A surface that mixes exposed hydrophobic side chains with charged ones asks a binder to cover the greasy parts without stranding polar groups away from water. That was the problem posed by O-glycoside alpha-1,2-mannosyltransferase homolog 6 (omh6) from Schizosaccharomyces pombe, here paired with a 123-residue nanobody. Every structure, and every gain, loss or tie, was estimated by computation rather than measured.

Target sequence: MYFLILFSSNAELGEVLRTMRSVEDRFNKRFHYPWTFYGMDEFTEYFMSTTSTIASGHCEYGTKGITYTNHLQFILTISYLVHWDLSQVKPLVENNRLYQQRADALAQENLSYVYSPLFHSFQDWVVRSLLYHPQLEYDYVWRIEPGLKLVCEEKKDIFSTFKDSDIVFTNHVCERKHSGIYAMEEAIEEYKILNTQGDFSNIWVYSNNYTYCKYWPFNEILSLKQIRHNQTYTNLINYLLGSGGTYYHRWTESDILSAAFGVLRARANHMESVGFFLNDDVHYCPETIPYTGRCACL

Starting nanobody: EVQLLESGGGEVQPGGSLRLSCAASGFTFSRYYISWYRQAPGKQREWVSTITSGGNTNYAKSVKGRFTISRDNAKNTLYLQMSSLRAEDTAVYYCAADTPYFGEWSYRSYDYWGQGTLVTVKP

A model of the two together, with the target as the first chain:
Amino acid sequence: MYFLILFSSNAELGEVLRTMRSVEDRFNKRFHYPWTFYGMDEFTEYFMSTTSTIASGHCEYGTKGITYTNHLQFILTISYLVHWDLSQVKPLVENNRLYQQRADALAQENLSYVYSPLFHSFQDWVVRSLLYHPQLEYDYVWRIEPGLKLVCEEKKDIFSTFKDSDIVFTNHVCERKHSGIYAMEEAIEEYKILNTQGDFSNIWVYSNNYTYCKYWPFNEILSLKQIRHNQTYTNLINYLLGSGGTYYHRWTESDILSAAFGVLRARANHMESVGFFLNDDVHYCPETIPYTGRCACL
Amino acid sequence: EVQLLESGGGEVQPGGSLRLSCAASGFTFSRYYISWYRQAPGKQREWVSTITSGGNTNYAKSVKGRFTISRDNAKNTLYLQMSSLRAEDTAVYYCAADTPYFGEWSYRSYDYWGQGTLVTVKP
């Protein structure tokens, strides 16, 4: 099992180090779980040497760099980024009229990043990486946002506490459904017609005609073993990815994963015992705080 | 307050060149991925080019080989060097700043837009 930091960059090194110091001091110095770093740019020697010095476990560094368009120099190494670049999105972007018509409509719905092929390809890449990346052979991954800090010392192994879960979540987020979300619901109804297995009545954590709620992805534990080795999961997720919905409908990776967890009735548990800050703001204080845990909860 | 201010637009003959600038303030410019977009009259806004915080570049197929994106982090300025200009390059050009994190609820995942600068390539 390992810790996973997604969306780190060389410019974020300060926040990464503060997060690592907190997680190492309050948890990982006892368990020595590995750290995996993914970034859009190649990590510098300074980033790698500094982070590896703090870690009590093995460190691995992957990049999704846009710079791999003409040179596949890291594709066949232990480094990540074998198959991601903007050249794989060129047919979608250059089939301009449909892509841009939907982007303009989505922009009128007050959505961010509707014109960004970088954003759209990144959402697609995250989901594909969780399914297929050869270096993610762990049973569980803890997704940690840079800037996260633990409130208390965690003496119990958080992974063993939740080992029967498909997802361990910290929060739900509820939003107004945009036209892309209605398109995802339609795609799932079509998938249901083509497939007789599963319970397709509950797509979201909660929803009504105008609102949907999904898992907040910035502090969560995922069972990669379950996601990767359950063909019902992989079949549905690949169907959604194959539609091009991250490009044409501005689906996020959390939209796709939360819908799959809902449709497939994933075993979800709340990370209620683990308090955390994000960027120096208390986001969650557990109800029971051990006085011996060196806790700082407001 | 965040500001992105484009300049350098104007009229040019086919085959000509222009250099656009985008002056940024109110945020840590060096941490952001910065992009150029354009919108032709009666057309939808389209992506042109992106430069990452690490200096890696990508281009739309329609401009690759003719346009060059660059940044000067000391001056908080983004550039677009345009050459071999064509009539279809006529548009309002916008700069936009994205974070390196693309989660829609991350407080670090904001996009900022400039007001635009008009480029006209005569037929």

Numbering runs sequentially along each chain, with no antibody scheme. All swaps were in the binder, each made on the template, meaning the best design so far.

## Variant 1: position 99

T99->V in CDR3 was predicted to be harmless but no help. It replaced a hydroxyl with a methyl, yet neither the starting design nor this variant could be placed reliably on the target, leaving no contacts to compare.

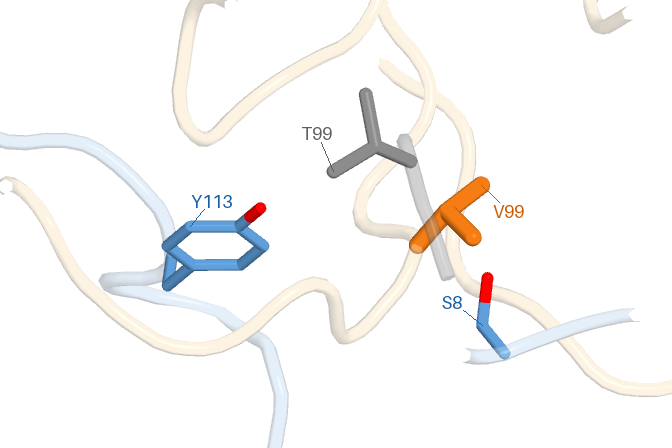
T99->V, with the old side chain gray, the new one orange, and target S8 and Y113 blue. Here and below, any dashes link polar atoms that lie close in one sampled model; a bond that most other predictions lack is treated as absent in the text.

## Variant 2: position 109

Removing a CDR3 side chain with S109->G left the prediction equally poor. The binding mode remained unresolved, and the starting design stayed the template.

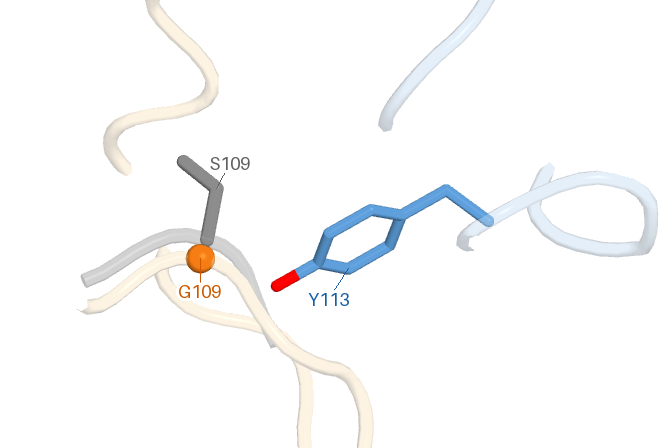
S109->G with target Y113.

## Variant 3: positions 33 and 109

Together, Y33->F in CDR1 and S109->L were predicted to be helpful, and became part of the template. A credible complex emerged, with binder F33 against target M40 and L118, and L109 making a backbone hydrogen bond with target S112. Dropping the hydroxyl plausibly suited that nonpolar patch, although neither swap was tested alone.

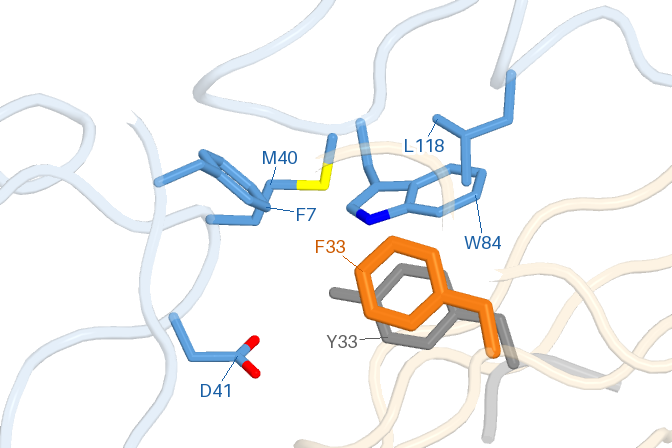
Y33->F with target F7, M40, D41, W84 and L118.

## Variant 4: positions 56, 104 and 105

N56->S in CDR2, with E104->Y and W105->K in CDR3, was predicted to be harmless, without a gain. Serine preserved the hydrogen bond to target D41. Binder E104 had lain against target P217 and F218, close to the like charge of E253. Tyrosine instead contacted target E145, W216, F218, L278 and V282 and hydrogen-bonded to D281.

Binder K105 traded the tryptophan's packing on target F218, L278 and N279 for a salt bridge with E15. The nanobody shifted, and its R31 lost a salt bridge to target E12. Gains and losses may have cancelled, and the template stood.

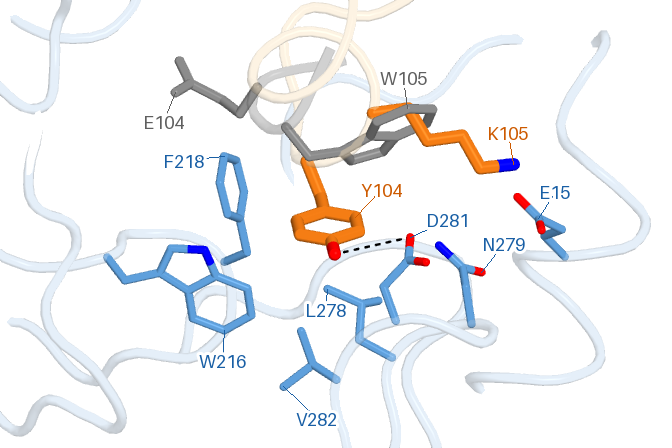
E104->Y and W105->K with target E15, W216, F218, L278 and D281.

## Variant 5: positions 33, 61 and 109

The combination of F33->Y, framework swap K61->E and L109->G was predicted to be very harmful and was dropped. In the template, F33 had covered target M40 and L118, L109 had bonded with target S112, and K61 had lacked a steady partner. With no dependable placement afterward, contacts could not apportion the blame.

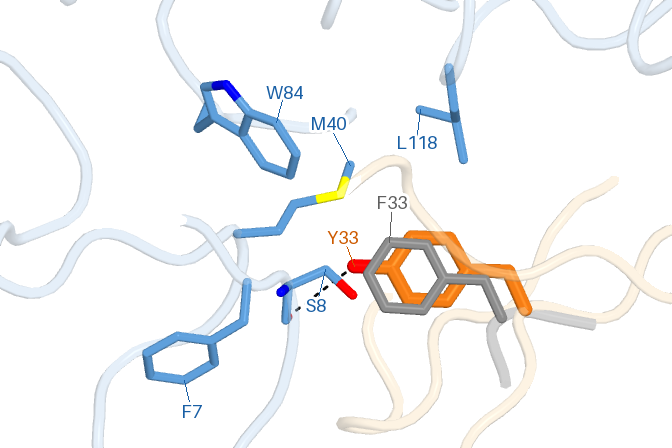
F33->Y with target F7, S8, M40, W84 and L118.

## Variant 6: positions 33, 61, 97 and 104

F33->Y, K61->E, A97->R and E104->Y were predicted to be harmless as a set, leaving the template unchanged. In a shifted complex, binder Y33 still touched target L118 and hydrogen-bonded to D41, while binder E61 formed a salt bridge with target K90. R97 in CDR3 only grazed target Y113, where alanine had made no steady contact. Binder Y104 again settled against target W216, F218 and L278. Tyrosine at 33 could therefore be accommodated in some company.

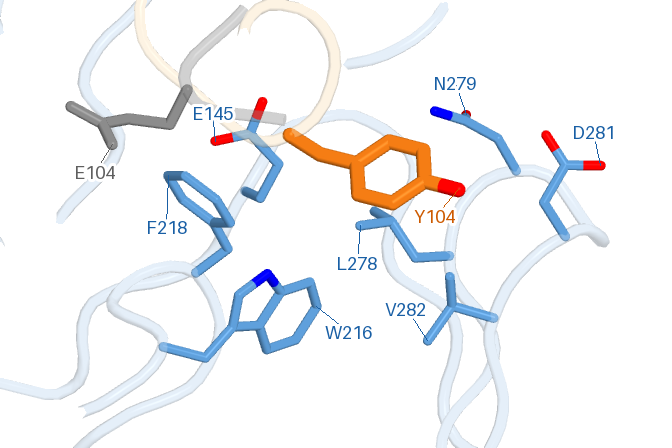
E104->Y with target E145, W216, F218, L278 and V282.

## Variant 7: positions 33 and 61

On their own, F33->Y and K61->E were predicted to be harmful and were not kept. The nanobody no longer had a well-defined position on the target. The comparison with variant 6 suggested that A97->R, E104->Y or both had compensated there, with the extensive contacts of Y104 making it the likelier contributor.

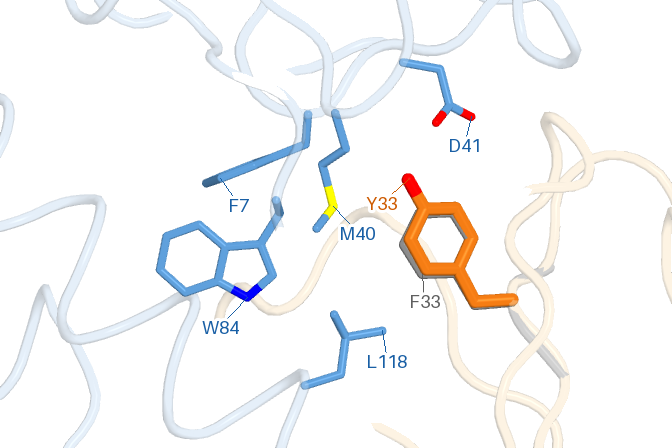
F33->Y with target M40, D41, W84 and L118.

## Variant 8: position 105

W105->Y came out as harmless in the prediction, about level with the template, which was retained. The smaller ring kept target F218 and L278 and exchanged N279 for V282. As the binder moved, its CDR2 reached target Y80, while its Y101 lost target S8. Either aromatic residue appeared acceptable here.

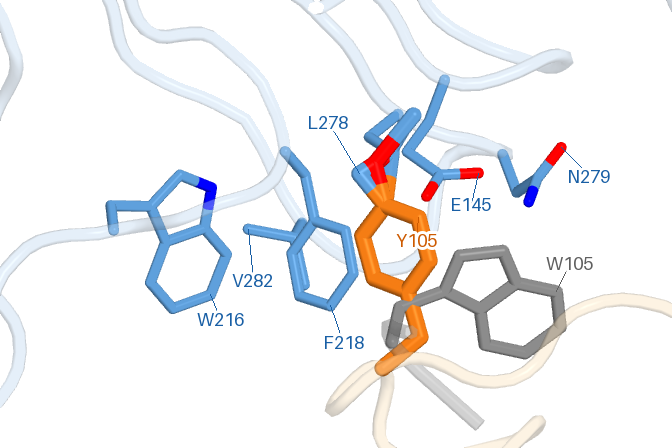
W105->Y with target F218, L278, N279 and V282.

## Variant 9: positions 34, 104 and 109

I34->M, E104->Y and L109->G were predicted to be helpful and produced the next template. Binder Y104 lay against target E145, W216, F218, L278 and N279, with a backbone hydrogen bond to E145, while binder W105 gave up F218 and L278. Replacing a carboxylate with a neutral ring probably suited this aromatic, acidic region.

Position 34 in CDR1 had no steady target contact before or after. G109 lost the backbone bond and merely brushed target S112 and Y113. The contacts thus pointed toward Y104, though its effect was not isolated.

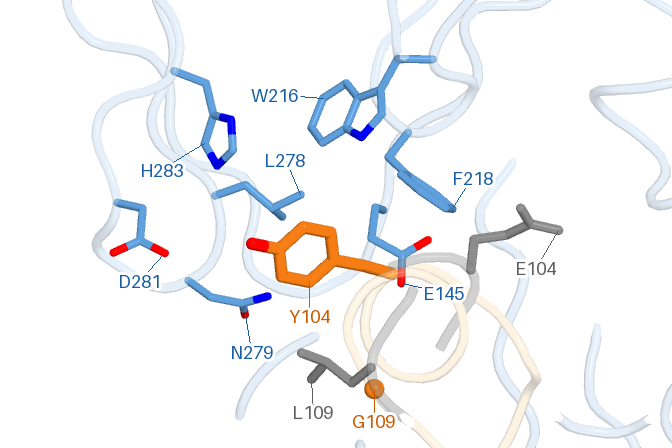
E104->Y and L109->G with target E145, W216, F218, L278 and N279.

## Variant 10: positions 31, 33, 50 and 110

R31->H, F33->Y, T50->V and Y110->S were predicted to be very harmful together, so the template stayed. No reliable complex remained. Previously, binder R31 had paired with target E12, F33 had rested on target M40 and L118, T50 in CDR2 had met target W84, and Y110 had skimmed target S112 and Y113. Disturbing several contacts at once may have been too much, but no single cause could be identified.

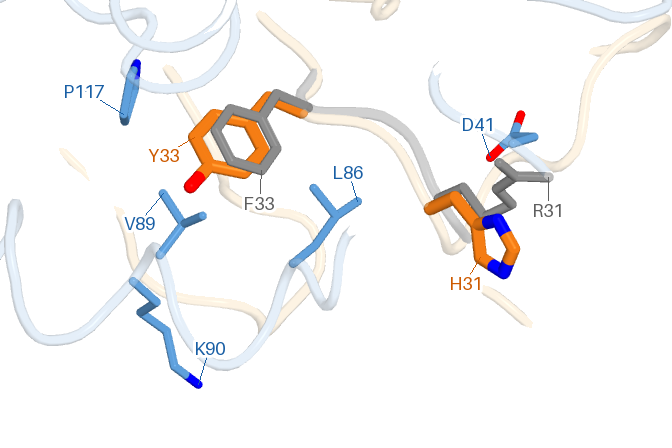
F33->Y and R31->H, with the old binder laid onto the new pose, and target D41, L86, K90 and P117.

## Variant 11: position 101

Y101->A in CDR3 was predicted to be harmful and was discarded. The tyrosine had packed against target E12, E145 and P146 and hydrogen-bonded to E145, whereas alanine scarcely reached target F7, S9 and F122. Binder Q44 and R45 also lost contacts, and new ones elsewhere did not make up the difference. This single swap supported a role for the large side chain, without separating ring from hydroxyl.

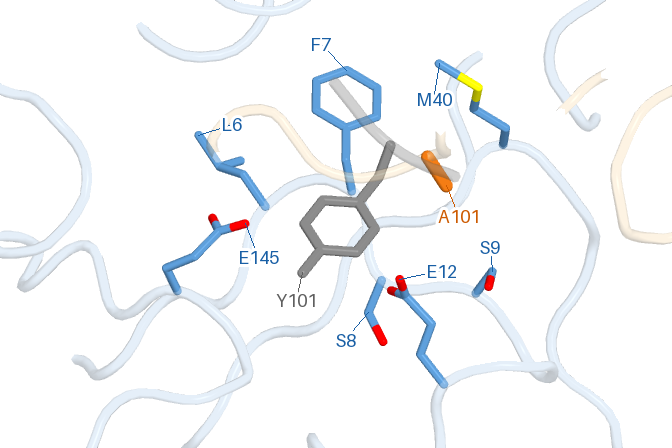
Y101->A with target F7, S9, E12 and E145.

## Variant 12: positions 61, 102, 106 and 110

K61->E with the CDR3 swaps F102->W, S106->Q and Y110->S was predicted to be very helpful, and all four entered the template. Binder K61 had made a backbone hydrogen bond with target E94; glutamate instead offered a complementary charge to target K90. Binder F102 had contacted target Y113, L118, F119 and F122, whereas tryptophan lay against F7.

Position 106 went from packing against target Y113 to making a backbone hydrogen bond with it and touching F119. Binder S110 replaced a glancing tyrosine with hydrogen bonds to target S112 and, through backbone, Y113. Binder D98 and T99 gained target S116 and L118, respectively, though Q44 and R45 lost contacts. Better charge pairing and a reseated loop were plausible explanations, with credit belonging to the group.

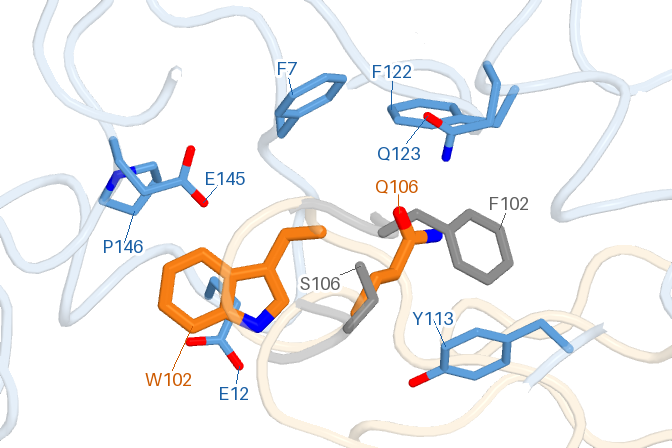
F102->W and S106->Q with target F7, Y113, F122 and Q123.

## Variant 13: position 31

The prediction for R31->T in CDR1 was harmless, with no gain to change the template. Threonine lost the salt bridge to target E12 and found no steady partner. Elsewhere, binder Q44 and R45 gained target Q101 and Y115, while binder Y104 lost its bond to target D281. The salt bridge seemed dispensable in this background.

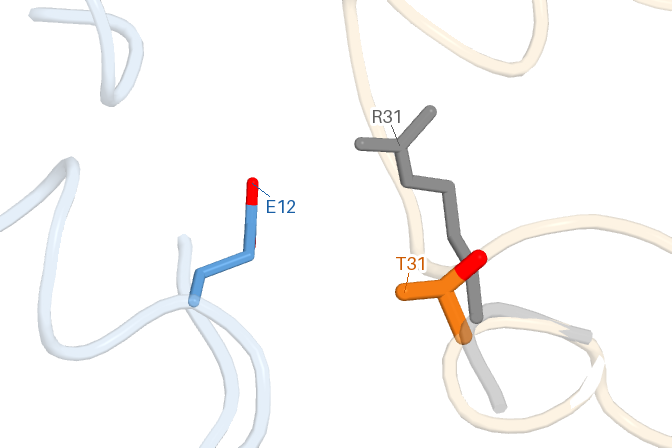
R31->T with target E12.

## Variant 14: position 106

Q106->L was predicted to be harmless but no better, and was not carried forward. Leucine kept the backbone hydrogen bond with target Y113 and the contact with F119, adding packing against Y113. Other contacts came and went, including the loss of binder Y104's backbone bond with target E145. The glutamine amide was apparently unnecessary.

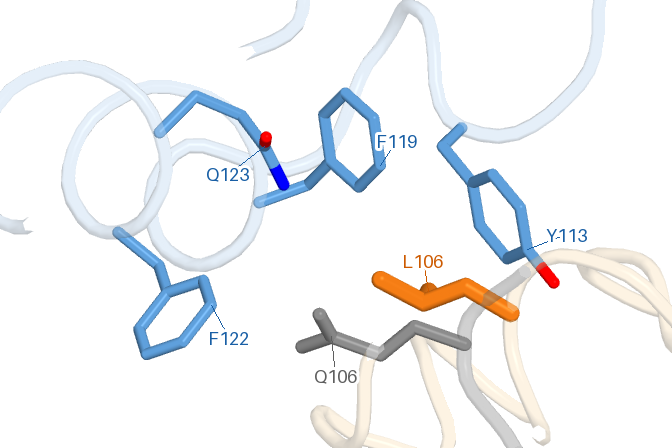
Q106->L with target Y113, F119, F122 and Q123.

## What the predictions favored

The best design overall was variant 12, predicted to be far better than the start. It carried Y33->F, I34->M, K61->E, F102->W, E104->Y, S106->Q, S109->G and Y110->S.

Final nanobody: EVQLLESGGGEVQPGGSLRLSCAASGFTFSRYFMSWYRQAPGKQREWVSTITSGGNTNYAESVKGRFTISRDNAKNTLYLQMSSLRAEDTAVYYCAADTPYWGYWQYRGSDYWGQGTLVTVKP

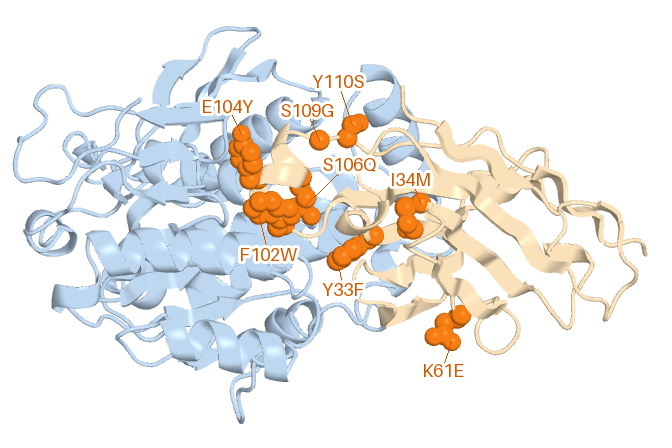
The final complex, with the target pale blue, the binder pale orange, and side chains differing from the start as orange spheres.

The predictions favored an aromatic CDR3, with Y101 beside target E12, W102 on target F7, and Y104 and Y107 against target W216 and F218. Binder 106 and 109 to 111 held target S112 and Y113 largely through backbone hydrogen bonds, with glutamine or leucine serving at 106 and small residues fitting at 109 and 110. Outside that loop, the favored design put nonpolar F33 on target M40 and L118, acidic E61 opposite target K90, CDR2 over target W84, and framework aromatics on target Y115 and P117.

The choices to avoid were alanine at 101 and, less certainly, an acid at 104 or tyrosine at 33, which was tolerated in only one combination. Because every retained swap arrived with others, these preferences were best supported as a set.